Substitutions in an antibody Fv designed against MLP328

The target is MLP-like protein 328 (MLP328) from Arabidopsis thaliana: MATSGTYVTEVPLKGSAEKHYKRWRSENHLFPDAIGHHIQGVTIHDGEWDSHGAIKIWNYTCDGKPEVFKERREIDDENMAVTFRGLEGHVMEQLKVYDVIFQFIQKSPDDIICKITMIWEKQNDDMPEPSNYMKFVKSLAADMDDHVLKA

The starting Fv, numbered sequentially per chain (H: heavy, L: light, target residues unprefixed): VH: EVQLVQSGAEVKKPGSSVKVSCKASGGTFSSYAIGWVRQAPGQGLEWMGGIIPIFGTADYAQKFQGRVTITADESTTTAYMELSGLTSDDTAVYYCAREGDWRYGMDVWGQGTTVTVSS VL: EIVLTQSPDFQSVTPKEKVTITCRASQSIGSSLHWYQQKPDQPPKLLIKYASQSFSGVPSRFSGSGSGTDFTLTINGLEAEDAGTYYCHQSSSLPYTFGPGTKVDIK

Co-folded model of the target and the binder:
Amino acid sequence: MATSGTYVTEVPLKGSAEKHYKRWRSENHLFPDAIGHHIQGVTIHDGEWDSHGAIKIWNYTCDGKPEVFKERREIDDENMAVTFRGLEGHVMEQLKVYDVIFQFIQKSPDDIICKITMIWEKQNDDMPEPSNYMKFVKSLAADMDDHVLKA
Amino acid sequence: EVQLVQSGAEVKKPGSSVKVSCKASGGTFSSYAIGWVRQAPGQGLEWMGGIIPIFGTADYAQKFQGRVTITADESTTTAYMELSGLTSDDTAVYYCAREGDWRYGMDVWGQGTTVTVSS
Amino acid sequence: EIVLTQSPDFQSVTPKEKVTITCRASQSIGSSLHWYQQKPDQPPKLLIKYASQSFSGVPSRFSGSGSGTDFTLTINGLEAEDAGTYYCHQSSSLPYTFGPGTKVDIK
């Protein structure tokens, strides 16, 4: 199996790309209320909720196991994309590179795509590929859809 | 069952340092934050700082930046807080607390360590 | 850093009456607000986590509500054993902070 790679997937969502983007870009404090089975907490380490270069700590449950993750985000307003660059956490014991890009693309007035790109590299050849983390982030985007529509 | 046991009371002179230990038993040590909270006599609670052991680095309240060092030793499941440059204003009870499975509050508290700074 | 304020600073309350304590955050913290009770010479005890979730073993007379910047702890039918100091605490942004506390005495 490959020691590094890029996963890409698209998650169909409803409503406004701008509202979905705002949620992921600026409103991570709403995640525990919206998708609390997945995300139990988000804490600002550095910066503000909406800052490019902000560092945030995520408490989440993946495959029934509680984990913690620290990321630095990059904001690309022109493309409605936010990148979470992995710094520390359980995932970083498996991977030495873990960057996840969420991009929101308006397809029609009520239909959007969340394009998820995951760039990764294993810590060593014995580590599994991060397919479980891709499955996890897909579920975050899909389950957040309902909450954004209701807001 | 998670328990936190702190080191015993200390009497210190101004200008010295104090190092308080917090031994955790039960539960998973590496993924939960350990916070340090102090309380001066008759005063409220002050968060001093905390550490998530798997990260290995600590975060500090601005008031204590430069005077406090917080560390964790996964092999002994023990967190430490060292406060330097003590003054009489540092006389307080110092608590360690586990900041919950999901950082939703401090659900387990140590018994407290009284530090008295007297000239 | 996020400033929490509490109101009132102090209440003296007749047993069986309702106690209301408010906590206001200087910026939105979602629901990452927690409530503690502290009795004299004891460590604080967690009562309400995540704005409204009752911690294990906490009597049903304690409840929490609110989100964003405004939060409330309610004691519905004060008991003598509830005398003490109540603190709010936010875990939305490092550094974490506590409110200044609300002392509740029995009339």
């Amino acid at each position: 199996m490959a020691t590094s790679g890029t996963y890409v997937t698209e998650v169909p969502l409803k409503g406004s790309a701008e509202k979905h983007y705002k949620r992921w870009r600026s409103e991570n404090h709403l995640f525990p209320d919206a998708i609390g089975h997945h995300i139990q907490g988000v804490t600002i380490h550095d910066g503000e909720w909406d800052s490019h270069g902000a560092i945030k700590i995520w408490n989440y449950t993946c495959d029934g196991k509680p984990e913690v993750f620290k990321e630095r985000r990059e904001i690309d307003d022109e493309n409605m994309a936010v990148t979470f660059r992995g710094l520390e956490g359980h995932v970083m014991e498996q991977l030495k590179v873990y960057d996840v890009i969420f991009q929101f693309i308006q397809k029609s007035p009520d239909d959007i795509i969340c394009k998820i790109t995951m760039i990764w590299e294993k810590q060593n050849d014995d580590m599994p590929e991060p397919s479980n983390y891709m499955k996890f982030v897909k579920s975050l985007a899909a389950d957040m859809d309902d909450h954004v529509l209701k807001a | 069952e998670v328990q936190l046991v702190q080191s015993g009371a200390e009497v210190k002179k101004p200008g010295s340092s104090v190092k308080v230990s917090c031994k955790a038993s039960g539960g998973t040590f590496s993924s939960y934050a350990i916070g340090w909270v102090r309380q001066a006599p008759g005063q409220g609670l002050e968060w001093m700082g905390g550490i998530i052991p798997i990260f290995g680095t600590a975060d500090y309240a601005q008031k204590f930046q430069g005077r406090v060092t917080i560390t964790a030793d996964e092999s002994t499941t023990t967190a430490y807080m060292e406060l330097s440059g003590l003054t009489s204003d540092d006389t307080a009870v110092y608590y360690c607390a586990r900041e919950g499975d999901w950082r939703y509050g401090m659900d387990v508290w140590g018994q407290g360590t009284t530090v008295t700074v007297s000239s | 850093e996020i400033v929490l304020t509490q109101s009132p600073d102090f209440q003296s309350v007749t047993p069986k009456e309702k106690v209301t304590i408010t906590c206001r955050a200087s910026q939105s913290i979602g629901s990452s607000l927690h409530w503690y009770q502290q009795k004299p010479d004891q460590p604080p005890k967690l009562l309400i986590k995540y704005a409204s979730q009752s911690f294990s073993g906490v009597p049903s007379r304690f409840s929490g509500s609110g989100s964003g910047t405004d939060f409330t702890l309610t004691i519905n039918g004060l008991e003598a054993e509830d005398a003490g100091t109540y603190y709010c605490h936010q875990s939305s942004s490092l550094p974490y902070t506590f409110g200044p506390g609300t002392k509740v005495d029995i009339k």

All structures and effects described here come from a prediction model, not from measurement, and may not reflect real binding.

Design 1, H:Phe55→Arg, H:Asp59→Phe and L:Ser31→His: predicted binding deteriorates sharply versus the reference (the best design so far, here the starting Fv). Originally, H:Phe55 lies against Ile57, Val68, Lys70, Glu88 and Gly89, while H:Asp59 hydrogen-bonds to His45 and L:Ser31 to Asp33. The variant cannot be placed reliably. Putting a charge on a partly hydrophobic patch and replacing hydrogen-bonding groups may both contribute.

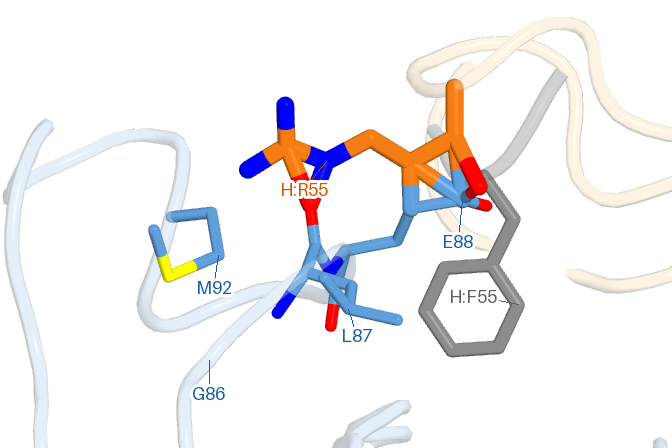
H:Phe55→Arg near Gly86, Leu87, Glu88 and Met92, with the old binder overlaid on the new pose (old side chain gray, new orange, target blue). Throughout, dashed lines are the polar contacts of just the one model drawn; some don't hold up in repeat predictions, and the text doesn't count them.

One would expect design 2 (H:Phe55→Tyr, H:Trp102→Tyr and H:Arg103→Trp) to bind far more weakly than the reference. H:Trp102 originally rests on Gln40, and H:Arg103 has no stable partner. No dependable pose emerges, perhaps because the patch around H:Phe55 has no room for an added hydroxyl.

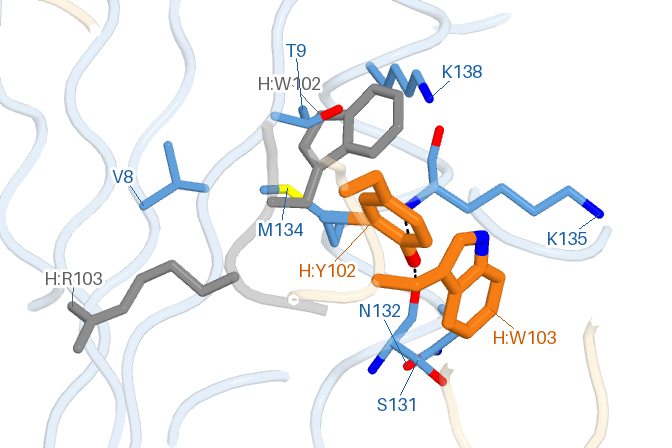
H:Trp102→Tyr and H:Arg103→Trp, overlaid on the new pose near Val8, Thr9, Met134 and Lys135.

Note on design 3, H:Ala33→Trp, H:Trp102→Tyr and H:Arg103→Trp: predicted binding goes down steeply. The pose is again uncertain. H:Ala33 makes no lasting target contact, but a bulky indole there might crowd the neighbouring loops.

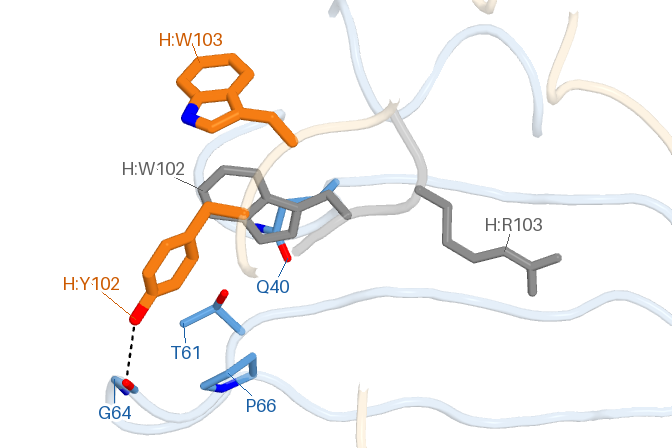
H:Trp102→Tyr and H:Arg103→Trp, overlaid on the new pose near Gln40, Thr61, Gly64 and Pro66.

Design 4, H:Trp102→Tyr, H:Arg103→Trp and L:Ser93→Arg: predicted binding improves, and this becomes the reference. H:Tyr102 keeps the Gln40 contact and H:Trp103 meets Gly36. Where serine only grazed Thr43 and Ile44, L:Arg93 lies along Ile44, hydrogen-bonds to the Gly47 backbone and forms a salt bridge with Glu48. Since the heavy-chain pair is tolerated here, H:Tyr55 and H:Trp33 become the likelier culprits in designs 2 and 3.

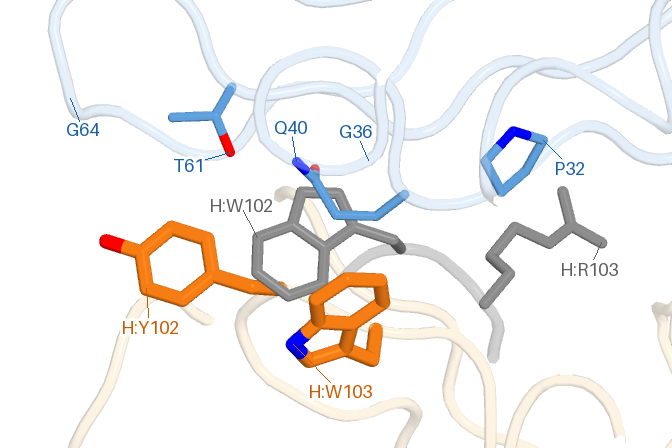
H:Arg103→Trp and H:Trp102→Tyr, overlaid on the new pose near Pro32, Gly36 and Gln40.

One would expect design 5 (H:Glu99→Gln and L:Arg93→Ser) probably to bind more weakly than the reference. Neither residue at H:99 holds the target, whereas the reversion gives up the bonds to Gly47 and Glu48. This suggests that arginine's reach and charge suit that acidic loop.

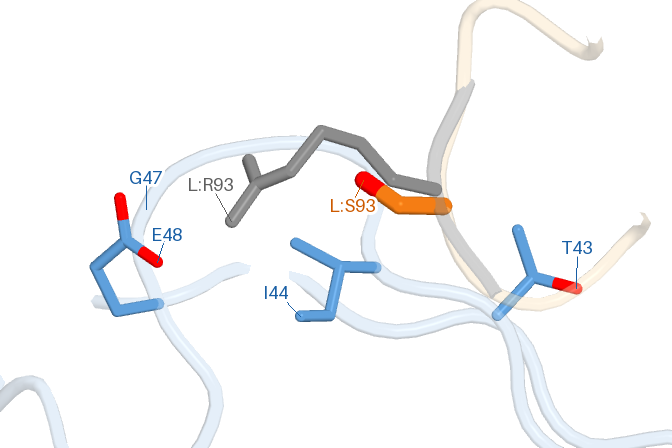
L:Arg93→Ser beside Thr43, Ile44, Gly47 and Glu48.

Note on design 6, L:Ser92→Tyr and L:Arg93→Ser: predicted binding falls far below the reference, with no trustworthy pose. L:Ser92 normally pairs with Ile44 backbone to backbone. A large ring may disturb that pairing when the neighbouring arginine is also gone.

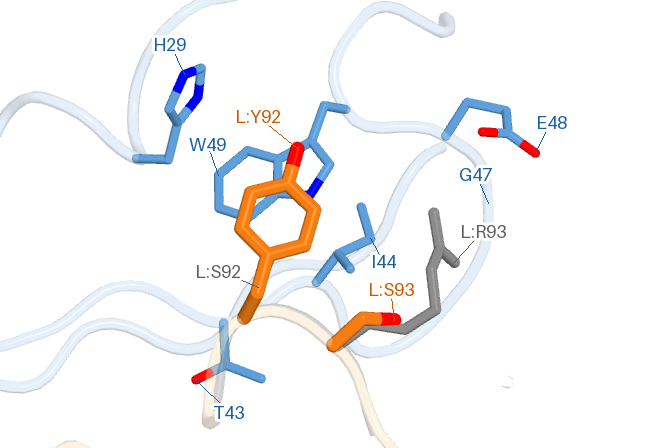
L:Ser92→Tyr and L:Arg93→Ser near Ile44, Glu48 and Trp49.

Design 7, H:Ser30→Arg and L:Ser32→Tyr: modelled binding improves, making this the reference. H:Arg30 trades a faint touch on His90 for a salt bridge with Glu93. L:Tyr32 reaches His29, Pro32 and Val42 and hydrogen-bonds to the Val42 backbone, apparently filling space that serine left empty. Asp33 switches its hydrogen bond from L:Ser31 to L:Tyr50. Either substitution could supply the gain.

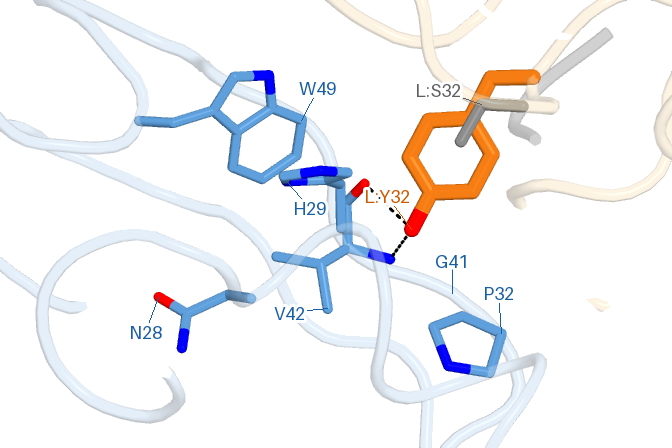
L:Ser32→Tyr among His29, Pro32 and Val42.

One would expect design 8 (H:Gly35→Ser and H:Gly50→Trp) to bind about as tightly as the reference, which is retained. H:Ser35 stays off the target, and H:Trp50 only brushes Thr43 and Ile57. Heavy-chain gains at Val68 and Gln40 may offset light-chain packing lost at Val42 and Pro32.

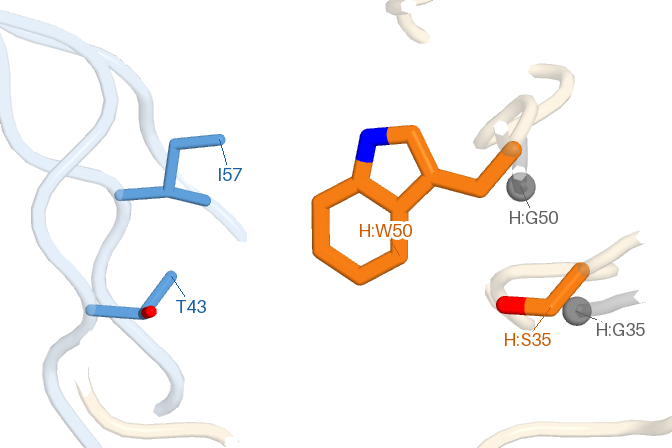
H:Gly50→Trp and H:Gly35→Ser, with Thr43 and Ile57.

Note on design 9, H:Gly50→Trp, H:Glu99→Tyr and H:Trp103→Phe: predicted binding goes up, and all three carry forward. H:Trp103 has by now settled across Gln40 to Thr43 and Ile57 to Asn59, and phenylalanine keeps only the latter stretch. H:Trp50 skims Ile57, and H:Tyr99 has no regular target partner. Hydrogen bonds appear from H:Tyr104 to the Gln40 backbone and from L:Tyr96 to Thr43, but the substituted residues' own contacts do not explain the gain.

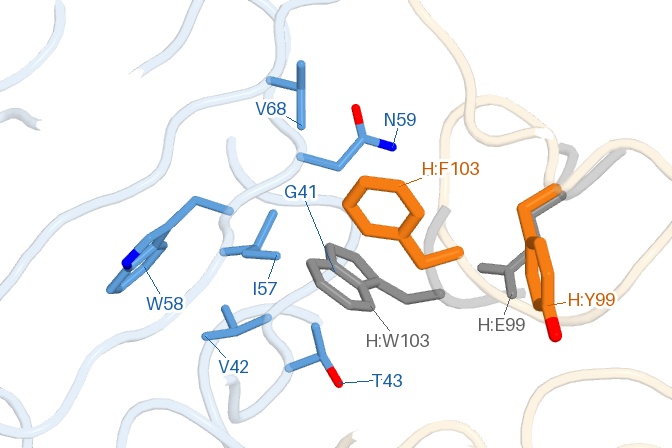
H:Trp103→Phe and H:Glu99→Tyr near Thr43, Ile57, Trp58 and Asn59.

Design 10, H:Trp50→Leu, H:Ile54→Asn, H:Phe55→Lys and L:Ser92→Gln: predicted binding deteriorates greatly versus the reference. H:Ile54 and H:Phe55 had covered a surface running from Ile57 and Val68 to His90 and Glu93. The new pose is unresolved, but making both hydrophobic residues polar is a plausible cause.

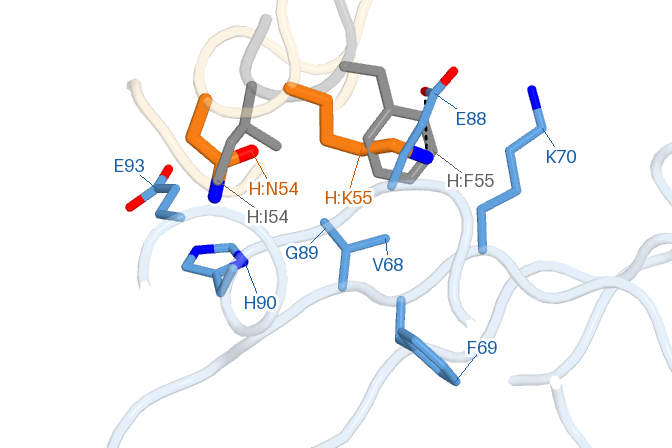
H:Phe55→Lys and H:Ile54→Asn near Val68, Lys70, Glu88 and His90.

One would expect design 11 (H:Tyr99→Phe and H:Phe103→Trp) to bind about as tightly as the reference, which stands. Tryptophan regains Gly41 to Thr43, while H:Tyr104 loses its packing on Gln40. Neither ring size at H:103 nor the hydroxyl at H:99 seems important. This hints that an aromatic H:99 helps design 9 indirectly, perhaps by supporting the loop.

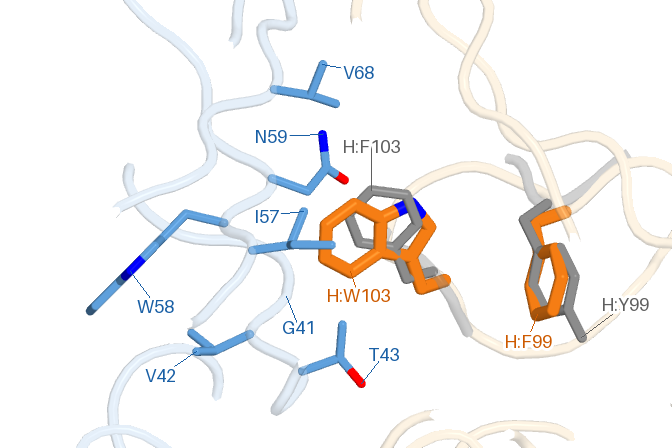
H:Phe103→Trp and H:Tyr99→Phe near Gly41, Thr43, Ile57 and Asn59.

Note on design 12, H:Asp101→Ser, H:Phe103→Trp and L:Ser31→Arg: predicted binding stays put, as does the reference. H:101 remains at the fringe of Gln40 and Asn59, and L:Arg31 only just reaches Asp33. Tryptophan again covers more strand surface, but H:Tyr104 lets go of Gln40, possibly cancelling any benefit.

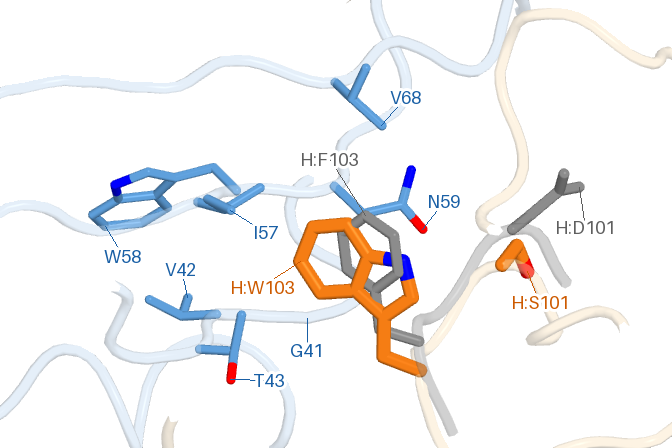
H:Phe103→Trp and H:Asp101→Ser near Gly41, Ile57, Asn59 and Val68.

Design 13, H:Ile54→Thr, H:Asp101→Asn, L:Ser92→Phe and L:Tyr96→Gln: computed binding deteriorates severely versus the reference. H:Thr54 exchanges Glu93 for Val68, and H:Asn101 stays peripheral. L:Phe92 keeps its backbone bonds and adds packing on Ile44 and Trp49, whereas L:Gln96 loses both the packing and the hydrogen bond to Thr43. That loss and the reduced hydrophobic bulk at H:54 are reasonable suspects, though neither is isolated.

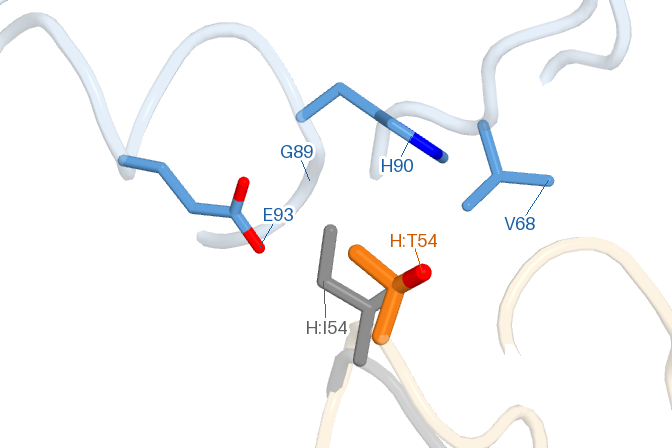
H:Ile54→Thr beside Val68, Gly89, His90 and Glu93.

One would expect design 14 (H:Gly100→Ala, H:Phe103→Lys, H:Tyr104→Trp, L:Gly30→Ser and L:Ser31→Arg) to bind more tightly than the reference, which it replaces. H:Lys103 leaves the Ile57 strand for Gly41, H:Trp104 preserves the hydrogen bond to the Gln40 backbone, and H:Ala100 stays clear of the target. L:Ser30 now meets His29, and L:Arg31 forms a salt bridge with Asp33. Better coverage of this helix may help, although the same arginine brings no evident gain in design 12.

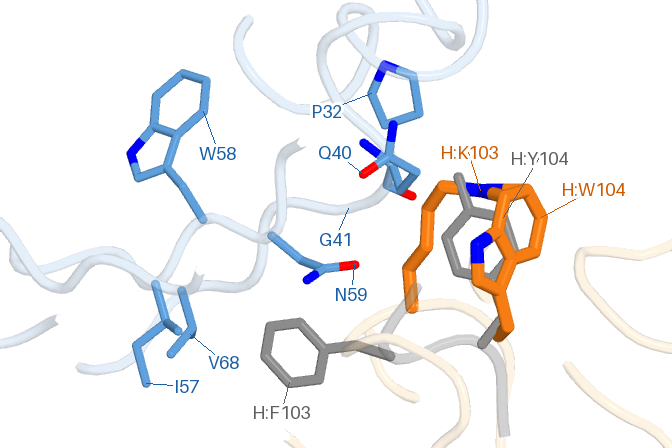
H:Phe103→Lys and H:Tyr104→Trp near Pro32, Gln40, Gly41 and Ile57.

Note on design 15, H:Gly27→Tyr, H:Ser31→Thr, H:Ala100→Gly, H:Tyr102→Thr and L:Ser30→Tyr: predicted binding goes up, giving a new reference. H:Thr31 keeps serine's hydrogen bond to His90 and adds packing there and on Pro66. L:Tyr30 extends from His29 to Trp49. H:Thr102 gives up Asn59 and Val68, while H:27 and H:100 remain out of contact. The added packing may outweigh the loss, but the credit cannot be divided.

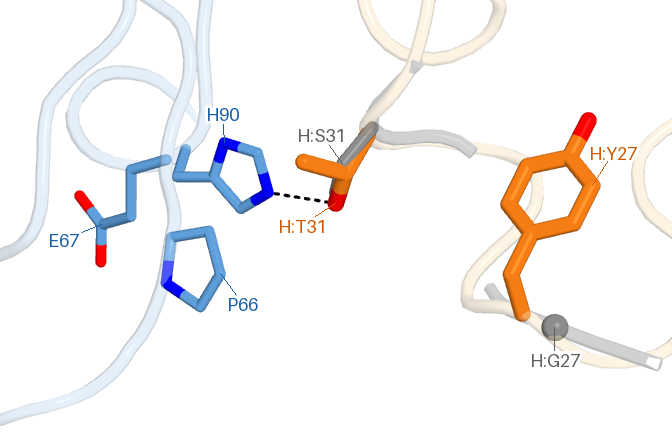
H:Ser31→Thr and H:Gly27→Tyr, with Pro66, Glu67 and His90.

Design 16, H:Tyr32→Trp and L:Tyr50→Ile: predicted binding holds steady, and neither is kept. H:Trp32 turns a glancing contact with Pro66 into packing on Pro66 and Asn59. L:Ile50 loses tyrosine's hold on Asp33, which pairs with H:Lys103 instead. The changes appear to balance.

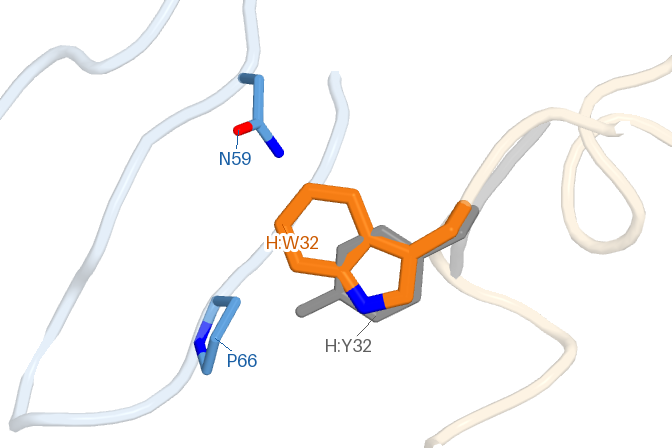
H:Tyr32→Trp beside Asn59 and Pro66.

One would expect design 17 (H:Arg98→Lys and H:Lys103→Arg) to bind about as tightly as the reference, which remains. H:98 engages no target residue either way. H:Arg103 keeps lysine's current contacts with Pro32 and Gln40, adding a hydrogen bond to the Pro32 backbone and a salt bridge with Asp33. Meanwhile H:Trp104 loses its packing on Thr43, Ile57 and Asn59, which may cost as much.

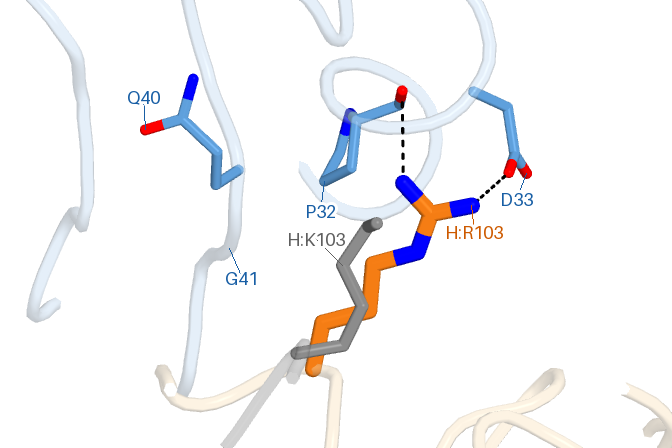
H:Lys103→Arg near Pro32, Asp33, Gln40 and Gly41.

Note on design 18, H:Thr31→Ser and H:Gly105→Ala: modelled binding stays put, and the reference is unchanged. Serine sheds the packing on Pro66 and His90 but keeps the hydrogen bond, and H:Ala105 finds no partner. Threonine's methyl group therefore seems unlikely to be the main source of design 15's gain.

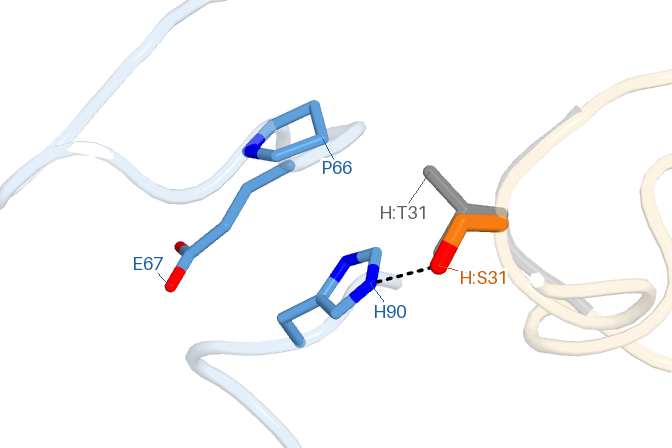
H:Thr31→Ser beside Pro66, Glu67 and His90.

Design 19, L:Ser92→Ile: predicted binding holds steady versus the reference, and the substitution is not adopted. The backbone bonds to Thr43 and Ile44 persist and isoleucine reaches Trp49, while L:Tyr32 loses its hydrogen bond to Val42. L:92 appears to work mainly through its backbone.

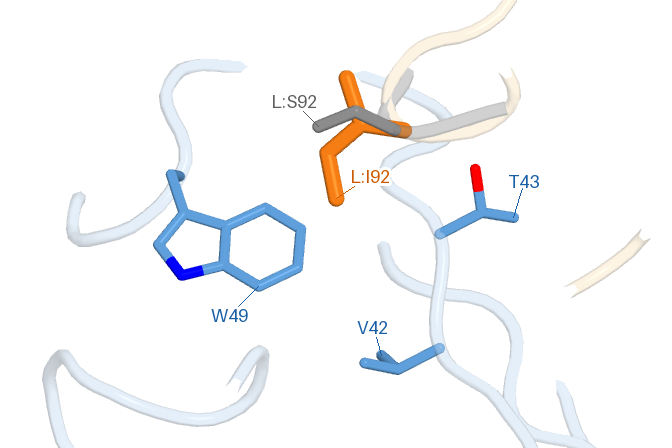
L:Ser92→Ile near Val42, Thr43 and Trp49.

The best overall is design 15, predicted to bind far better than the starting Fv: VH: EVQLVQSGAEVKKPGSSVKVSCKASGYTFRTYAIGWVRQAPGQGLEWMGWIIPIFGTADYAQKFQGRVTITADESTTTAYMELSGLTSDDTAVYYCARYGDTKWGMDVWGQGTTVTVSS VL: EIVLTQSPDFQSVTPKEKVTITCRASQSIYRYLHWYQQKPDQPPKLLIKYASQSFSGVPSRFSGSGSGTDFTLTINGLEAEDAGTYYCHQSSRLPYTFGPGTKVDIK

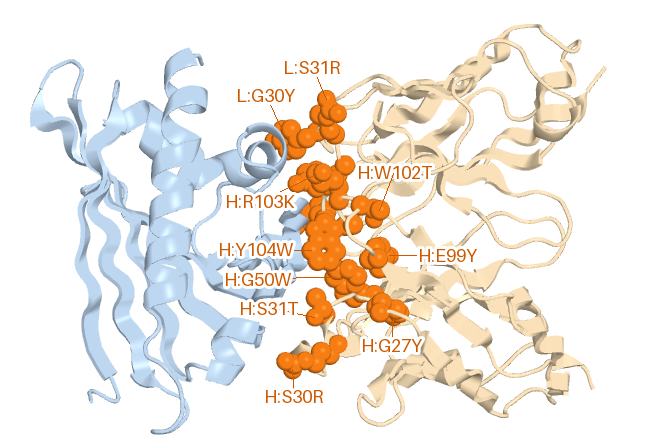
The final complex, with the target pale blue, the binder pale orange and side chains that differ from the start as orange spheres.

The predictions favor a binder that pairs the backbone of L:91, L:92 and L:94 with target Thr43 and Ile44, backed by L:Tyr96, while H:Asp59 hydrogen-bonds to His45. They also favor hydrophobic side chains at H:52, H:54 and H:55 over the surface from Ile57 and Val68 to His90. Around this core, the better designs place tyrosines at L:30 and L:32 near His29, a small hydroxyl residue at H:31 beside His90, and arginines at H:30 and L:93 toward Glu93 and the Gly47 loop. Asp33 takes a polar partner such as L:Tyr50, and an aromatic at H:103 or H:104 covers the Ile57 strand. An aromatic at H:99 may help indirectly. Most of these preferences rest on grouped substitutions.

The predictions argue against replacing H:Phe55, making H:54 polar, removing the ring at L:96 or putting tryptophan at H:33. Aromatics at L:92 likewise occur only in designs expected to bind much more weakly, although isoleucine is tolerated. H:103 accepts both aromatic and basic residues, and extra contacts there bring no predicted gain when H:104 loses its own.